Scientist: The target is a UvrB/UvrC motif-containing protein from Amycolatopsis, possibly one domain of it, and the binder is a nanobody. Both are numbered straight along the chain shown.
Target sequence: MPPCGPAVEIEALTSEIAEYRRRKEAAVDAQEYTQAALIRDKEKAVERRRSELIREWAATVDPVDLAEAVVSLREMVAILRRT
Starting nanobody: EVQLVESGGGLVQPGGSLRLSCAASGRTSDDAYLAWFRQAPGQEREFVAGIRVETGVTLYADSVRGRFTNSRDNSKNTLYLQMNSLRAEDTAVYYCAAVNYDGYGSLISANSYAYWGQGTLVTVSS

Predicted complex (target, then binder):
Amino acid sequence: MPPCGPAVEIEALTSEIAEYRRRKEAAVDAQEYTQAALIRDKEKAVERRRSELIREWAATVDPVDLAEAVVSLREMVAILRRT
Amino acid sequence: EVQLVESGGGLVQPGGSLRLSCAASGRTSDDAYLAWFRQAPGQEREFVAGIRVETGVTLYADSVRGRFTNSRDNSKNTLYLQMNSLRAEDTAVYYCAAVNYDGYGSLISANSYAYWGQGTLVTVSS
Repeated sequence: MPPCGPAVEIEALTSEIAEYRRRKEAAVDAQEYTQAALIRDKEKAVERRRSELIREWAATVDPVDLAEAVVSLREMVAILRRT
Repeated sequence: EVQLVESGGGLVQPGGSLRLSCAASGRTSDDAYLAWFRQAPGQEREFVAGIRVETGVTLYADSVRGRFTNSRDNSKNTLYLQMNSLRAEDTAVYYCAAVNYDGYGSLISANSYAYWGQGTLVTVSS
């Protein structure tokens, strides 16, 4: 059974990534390329964090719980698609 | 250096409401994550709700989603937790916590937070 905590945090990190992408695009449109690069760094840091959390969760999945993890993976994909 | 002080705890009947406040003295950075944790007797601290200062993005434990609302007063350095539809299992000491976000560590783990308040007791009982 997947922990509810990782799904919640992954959803929040996905929302943060979307917000940083919007700000980055706005900075590029305004030709503020130094600011856009700083925002891209923040976006990449949050992306790395999200990937680490997913990887840590996957590493703790008991083989006996794998069928239940499939259900949770569908939920995580649905969360990600809402961004 | 940041000091956090919680207030607003008390005794309330099931189905009731309370609003907790967390006042920060000192400065928090725009990078900060602010969160509420709670601890019932004999239990580990449990994540309740959090907010990223810079983006305003909030997250909630599944056990409180739809009942609790985390918010922040932009003009004051204060974090609020509105708790509605309270249940006996919400009885705990509630802690405010903060950390500068550095891209490492889990946001729902108490170990990721550097600054802590002293706690405020919430008792939900008939």
How does this design sit?

Colleague: On the target's helices, mainly through CDR2 and CDR3. In CDR2, the binder's Arg52 pairs its charge with the target's Glu16, Glu54 does the same with Lys42, and Thr55 hydrogen-bonds to Glu16. Val57 and Leu59 pack around Ala12. In CDR3, Ser106 and Leu107 hydrogen-bond to Glu9, Gly105 bonds to Arg49 through its backbone, and Ile108 packs on Gly5. Structures and binding changes alike come from a computational model judging predicted interfaces, not from measurement; whether any design really binds is unknown. The starting design is our first reference.

Scientist: What verdict would you give Asp31→Thr in CDR1 with Tyr104→Trp in CDR3?

Colleague: Unfavourable; predicted binding goes down, so the reference stays. Before the change, Asp31 only grazes the target's Lys42, and Tyr104 only grazes Arg49. Afterwards neither new side chain has a reliable placement. Such slight contacts don't explain the loss.

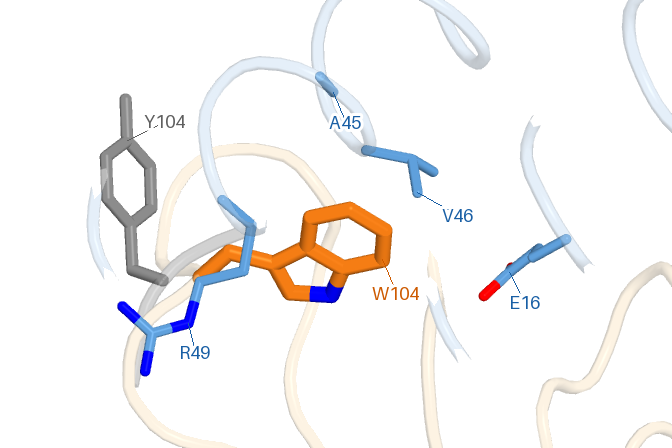
Close-up of Tyr104→Trp, old side chain gray, new one orange, with the target's Glu16, Ala45, Val46 and Arg49 in blue. Dashes in these pictures mark polar contacts in a single prediction; the text goes by what most predictions agree on, which may be fewer bonds.

Scientist: Could Val57→Ala in CDR2, together with Gly105→Leu in CDR3, boost affinity for the target?

Colleague: No, the pair is predicted to lower binding, and the reference is kept. Val57 packs on the target's Ala12, Ser15 and Glu16, while Gly105 holds Arg49 through its backbone. The model can't place either replacement with confidence. Alanine is smaller than valine, so it probably fills that surface less well, though Leu105 may share the blame.

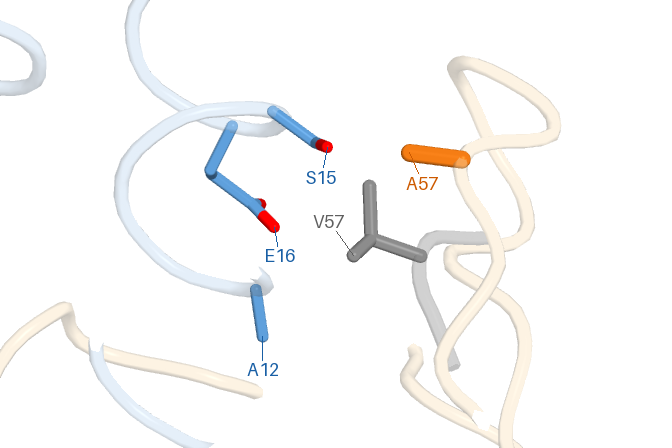
Close-up of Val57→Ala beside the target's Ala12, Ser15 and Glu16.

Scientist: How would you categorise Tyr33→His in CDR1 plus Glu54→Arg in CDR2?

Colleague: Affinity-reducing, by prediction; the reference is unchanged. Tyr33 has only a loose touch on Glu16, but Glu54 bonds to the target's Tyr20 and pairs with Lys42. Arginine reverses the charge, and would probably be repelled by Lys42 and nearby Arg23. The modelled pose of both new residues is uncertain.

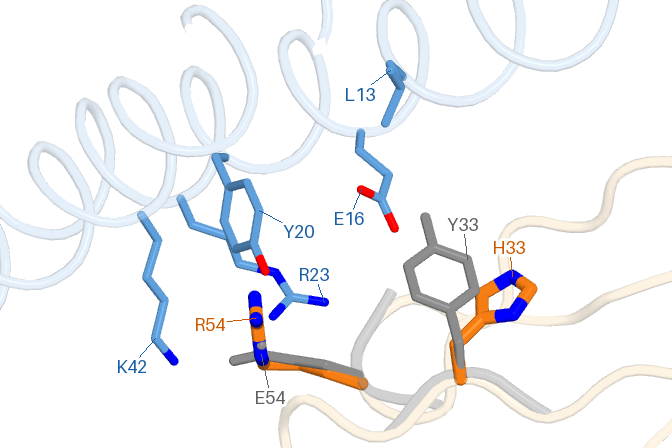
Close-up of Glu54→Arg and Tyr33→His, laid onto the earlier pose, near the target's Leu13, Glu16, Tyr20, Arg23 and Lys42.

Scientist: Quick question: do Asp31→Tyr in CDR1 and Gly103→Tyr in CDR3 make it bind better?

Colleague: No, predicted binding stays about the same, and the reference isn't replaced. Neither new tyrosine keeps a steady contact with the target. Elsewhere, the binder's Tyr104 gains packing on Ala45 and Val46, while Ser106 loses its hydrogen bond to Glu9. Those shifts may roughly cancel.

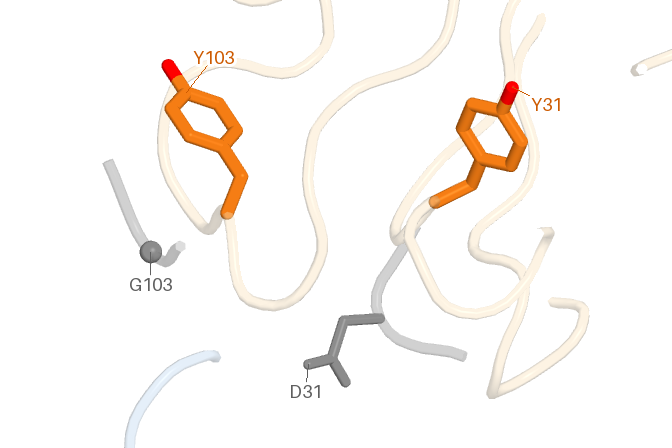
Close-up of Gly103→Tyr and Asp31→Tyr, with the old binder laid onto the new pose and no target residue close enough to draw.

Scientist: What's the verdict on Tyr101→Phe with Gly105→Gln, both in CDR3?

Colleague: Favourable; predicted binding goes up, and this becomes the new reference. Tyr101 merely brushes Leu13, Ala45 and Arg49, whereas Phe101 packs on the target's Val46 and Arg49. Losing the polar hydroxyl probably suits nonpolar Val46. Gln105 keeps the backbone hydrogen bond to Arg49, so its own contribution is unclear.

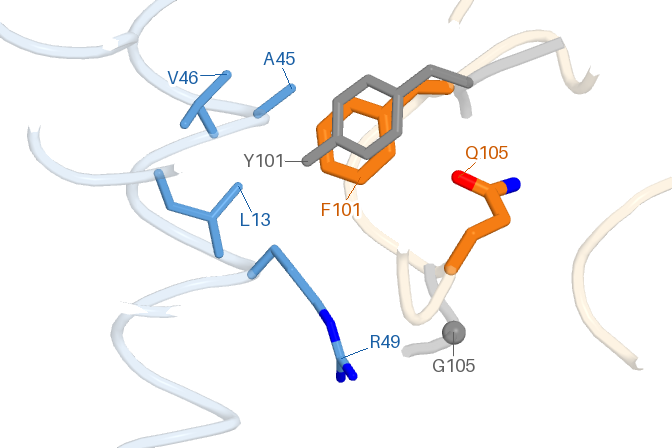
Close-up of Tyr101→Phe and Gly105→Gln beside the target's Leu13, Ala45, Val46 and Arg49.

Scientist: On that reference, could Val57→Ala with Phe101→Leu raise affinity?

Colleague: No, predicted binding falls, and by a large margin. The reference holds. Val57 packs on the target's Ser15 and Glu16, and Phe101 on Val46 and Arg49; neither replacement is placed reliably. Both are smaller, and leucine also lacks the aromatic ring, so packing probably suffers. The pair can't show which change costs more.

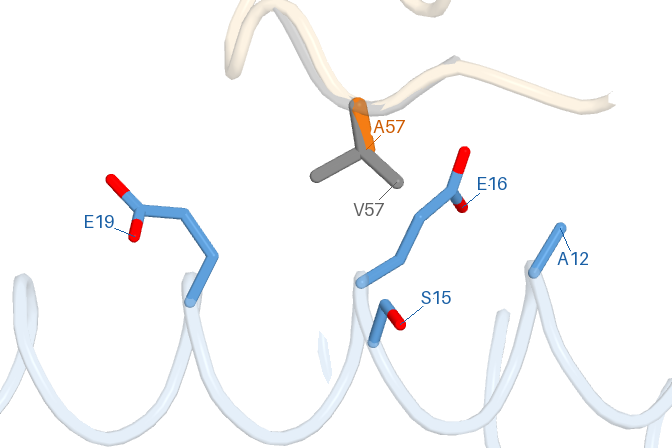
Close-up of Val57→Ala, laid onto the earlier pose, near the target's Ala12, Ser15, Glu16 and Glu19.

Scientist: Categorise Arg52→Gly in CDR2 with Phe101→Thr in CDR3.

Colleague: Strongly affinity-reducing, the model predicts, so we keep the reference. Arg52 packs on and pairs with the target's Glu16; glycine has no side chain to do either. Threonine is smaller and more polar than the phenylalanine that packs on Val46 and Arg49. Either loss could plausibly hurt, and neither new residue has a dependable pose.

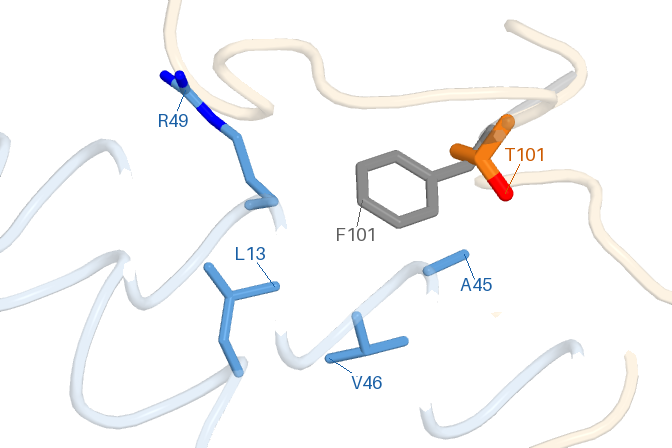
Close-up of Phe101→Thr, laid onto the earlier pose, near the target's Leu13, Ala45, Val46 and Arg49.

Scientist: Quick one: does the binder improve with Thr55→Ser in CDR2 and Leu107→Ile in CDR3?

Colleague: No, it's predicted to bind worse, and the reference stands. Thr55 packs on the target's Glu19 and Tyr20, but the slightly smaller Ser55 only skims that area. Ile107 keeps the backbone bond to Glu9 and the packing there, yet loses Leu13. Reduced packing at both positions is a likely reason.

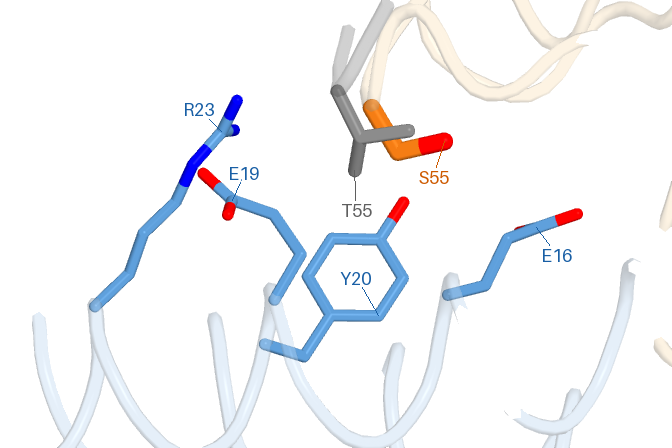
Close-up of Thr55→Ser beside the target's Glu16, Glu19, Tyr20 and Arg23.

Scientist: What verdict for Leu59→Arg in CDR2 plus Phe101→Leu in CDR3?

Colleague: Unfavourable; predicted binding drops a long way, and the reference remains. Leu59 packs on the target's Val8, Glu9 and Ala12. Arginine probably puts an unwelcome charge against nonpolar Val8 and Ala12, despite Glu9 nearby. Phe101 gives up its ring as well, so the blame is shared. Neither substitute settles into a clear pose.

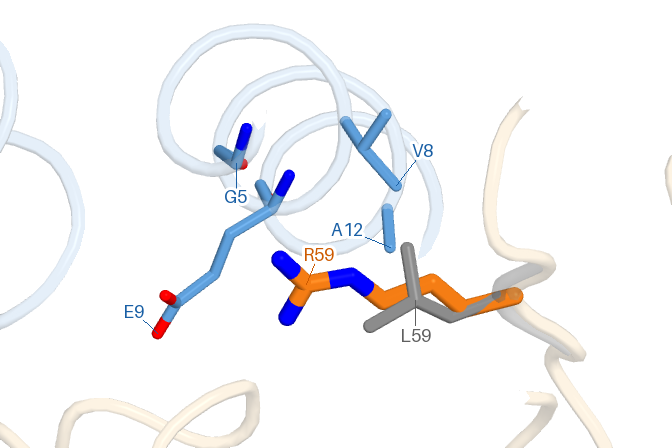
Close-up of Leu59→Arg, laid onto the earlier pose, near the target's Gly5, Val8, Glu9 and Ala12.

Scientist: Could Leu59→Phe in CDR2 with Tyr104→Phe in CDR3 boost binding?

Colleague: Yes, binding is predicted to rise, and this is the new reference. Phe59 still packs on the target's Val8 and Ala12, though no longer on Glu9, which Ile108 now covers. Tyr104 had packed on Arg48; Phe104 has only light contact with Arg49 and Glu52. A larger nonpolar side chain at 59 may help, but the contacts don't fully explain the gain.

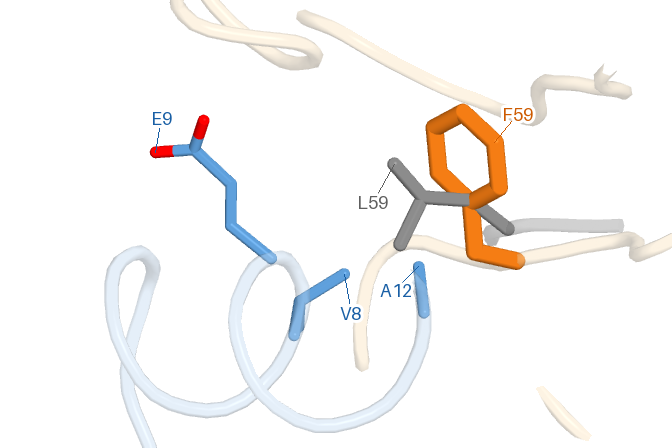
Close-up of Leu59→Phe beside the target's Val8, Glu9 and Ala12.

Scientist: How do you categorise Gly103→Leu with Ser106→Ile, both in CDR3?

Colleague: Affinity-reducing, with a large predicted loss; the reference is kept. Leu103 actually gains packing on the target's Ala45 and Val46 and a backbone bond to Arg49. But Ile106, whose side chain can't hydrogen-bond, loses Ser106's bond to Glu9. Tyr33 also lets go of Glu16, and Phe101 of Val46. Those losses probably outweigh the gain.

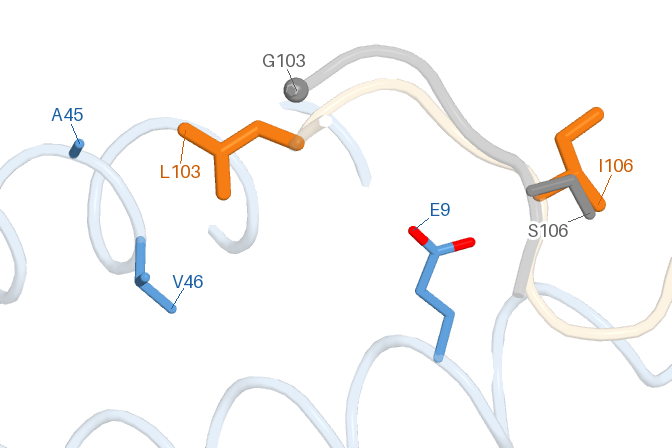
Close-up of Gly103→Leu and Ser106→Ile, with the old binder laid onto the new pose, near the target's Glu9, Ala45 and Val46.

Scientist: Quick question: is Tyr33→Leu in CDR1 with Thr55→Ala in CDR2 any better?

Colleague: No, it's predicted to bind far worse, leaving the reference in place. In the reference, Tyr33 hydrogen-bonds to and packs on the target's Glu16, while Thr55 packs on Glu16, Glu19 and Tyr20. Both replacements lack a polar side-chain group, which probably suits this charged patch poorly. The model places neither confidently.

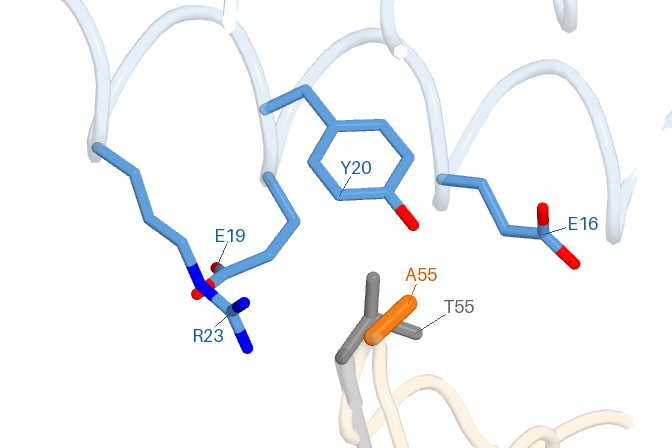
Close-up of Thr55→Ala beside the target's Glu16, Glu19, Tyr20 and Arg23.

Scientist: And the verdict on Gln105→Gly with Leu107→Arg in CDR3?

Colleague: Unfavourable; predicted binding goes down, and we stay with the reference. Gly105 keeps the backbone bond to the target's Arg49. Arg107 keeps its backbone bond to Glu9 and packs there, but loses Leu13 and forms no modelled salt bridge. Ile108 also comes off Glu9. Lost packing may be the cost, though the pair leaves its source open.

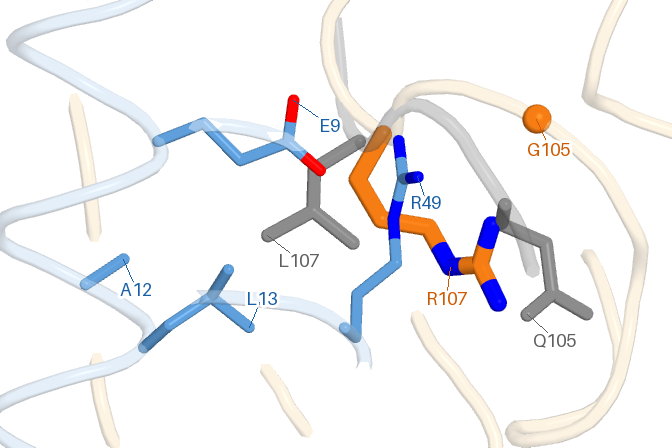
Close-up of Leu107→Arg and Gln105→Gly beside the target's Glu9, Ala12, Leu13 and Arg49.

Scientist: Could Asp31→Gly in CDR1 plus Leu107→Tyr in CDR3 increase affinity?

Colleague: No, the prediction is a heavy loss of binding; the reference doesn't move. In this reference Asp31 forms a salt bridge with the target's Lys42, which uncharged glycine can't. Leu107 bonds to Glu9 through its backbone and packs on Glu9 and Leu13, but Tyr107 has no trustworthy pose. The lost charge pair is one plausible reason.

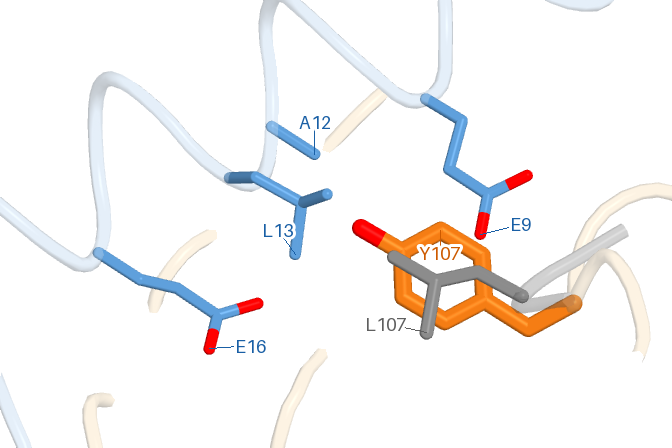
Close-up of Leu107→Tyr beside the target's Glu9, Ala12, Leu13 and Glu16.

Scientist: Categorise Ser106→Gln with Ile108→Val, again in CDR3.

Colleague: Affinity-reducing, as predicted, so the reference stays put. Gln106 packs on the target's Glu9 instead of hydrogen-bonding to it. Val108 keeps Val8 and Glu9 and adds Gly5, so its contacts don't look poorer. The missing hydrogen bond may matter, but the contacts explain this only in part.

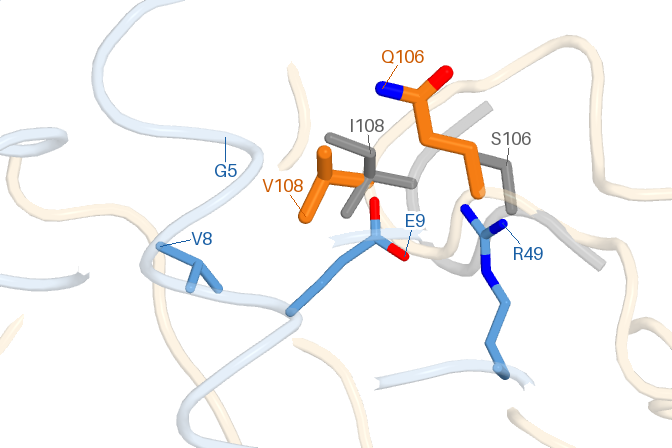
Close-up of Ile108→Val and Ser106→Gln beside the target's Gly5, Val8, Glu9 and Arg49.

Scientist: Does Gly103→Phe with Leu107→Arg, both in CDR3, make the binder better?

Colleague: Yes, predicted binding goes up, and we have a new reference. Phe103 packs on the target's Ala45, Val46 and Arg49, where glycine barely reached. Arg107 keeps its backbone bond to Glu9 and now forms salt bridges with Glu9 and Glu16; opposite charges probably help. Tyr33 loses Glu16 in exchange. Arg107 fared worse alongside Gly105, so its value seems to depend on its surroundings.

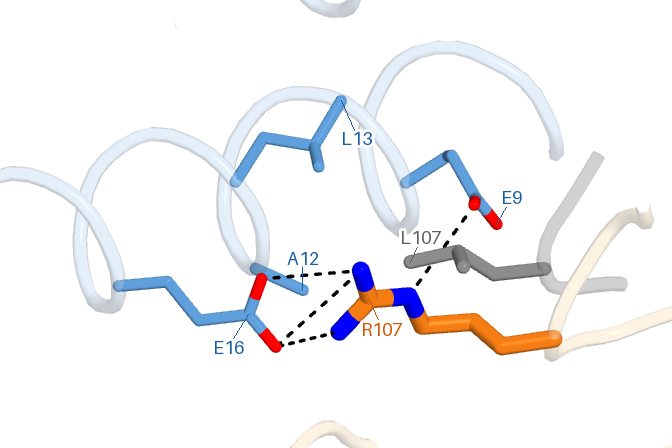
Close-up of Leu107→Arg beside the target's Glu9, Ala12, Leu13 and Glu16.

Scientist: What verdict would you give Thr55→Phe in CDR2 and Arg107→Asn in CDR3?

Colleague: Unfavourable; a large drop in predicted binding, and the reference is retained. Thr55 packs on the target's Glu16 and Tyr20, a place where bulky phenylalanine may not fit. Uncharged asparagine can't replace Arg107's salt bridges with Glu9 and Glu16. Neither newcomer is confidently positioned, and the two effects can't be separated.

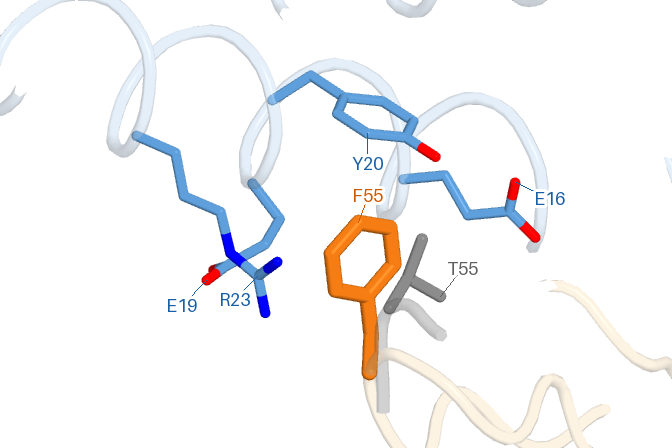
Close-up of Thr55→Phe beside the target's Glu16, Glu19, Tyr20 and Arg23.

Scientist: Could Arg52→Trp in CDR2 with Ser106→Asn in CDR3 strengthen binding?

Colleague: No, it's predicted to weaken binding severely, so the reference survives. Arg52 pairs with the target's Glu16 and hydrogen-bonds to Tyr20. Tryptophan is large but uncharged, so it can't restore that salt bridge, a probable cause of the loss. Ser106 only grazes Glu9 here, and the pose is unclear for both new residues.

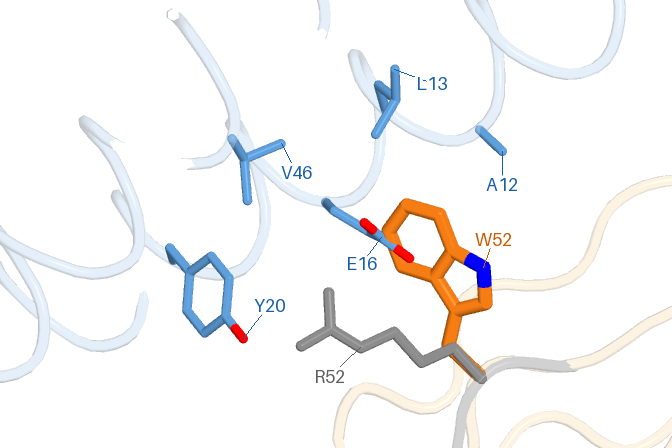
Close-up of Arg52→Trp, laid onto the earlier pose, near the target's Ala12, Leu13, Glu16, Tyr20 and Val46.

Scientist: How would you categorise Glu54→Tyr in CDR2 with Ser106→Asn in CDR3?

Colleague: Affinity-reducing, again by a wide predicted margin; the reference is unchanged. Tyr54 packs on the target's Tyr20 and keeps the backbone bond to Arg23, but, being uncharged, loses the salt bridges to Arg23 and Lys42. Asn106 finds no lasting contact. Backbone bonds from Phe104 to Arg49 and Arg107 to Glu9 vanish too. The missing negative charge is a likely contributor.

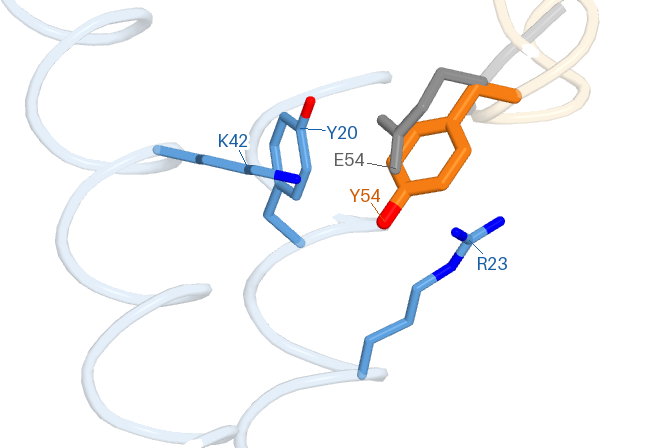
Close-up of Glu54→Tyr beside the target's Tyr20, Arg23 and Lys42.

Scientist: So which design ends up best overall?

Colleague: The one carrying Phe59, Phe101, Phe103, Phe104, Gln105 and Arg107, predicted to bind far better than the start, with moderate confidence in its modelled interface.
Best design: EVQLVESGGGLVQPGGSLRLSCAASGRTSDDAYLAWFRQAPGQEREFVAGIRVETGVTFYADSVRGRFTNSRDNSKNTLYLQMNSLRAEDTAVYYCAAVNFDFFQSRISANSYAYWGQGTLVTVSS

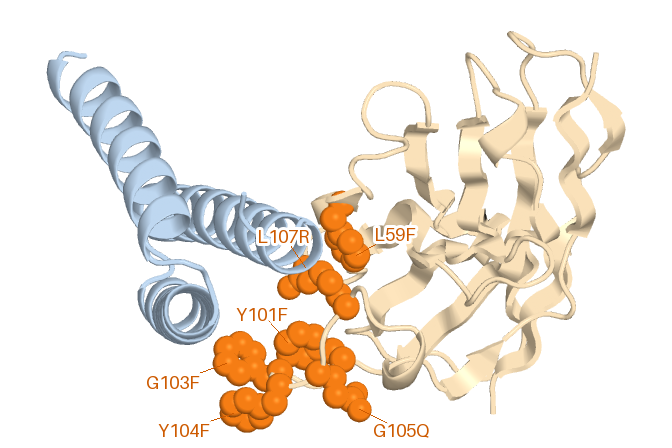
The whole final complex, target pale blue and binder pale orange, with side chains that differ from the start as orange spheres.

Scientist: What does this target want from a binder?

Colleague: The predictions favor matching charges around a nonpolar core. In CDR2, keep Arg52 for the target's Glu16 and Glu54 for Arg23 and Lys42; every replacement tried there sits in a losing pair. Keep Thr55, since smaller and larger substitutes both lose, and Val57 rather than alanine. At 59, favor a nonpolar side chain, with phenylalanine in the best design, and avoid arginine.

In CDR3, aromatic Phe101 looks preferable to leucine or threonine, and Phe103 packs well on Ala45, Val46 and Arg49. Arg107 suits Glu9 and Glu16 in the final setting, though not in every one. Ser106 is best left alone on present evidence. All of this comes from paired mutations, so the credit for any single residue stays provisional.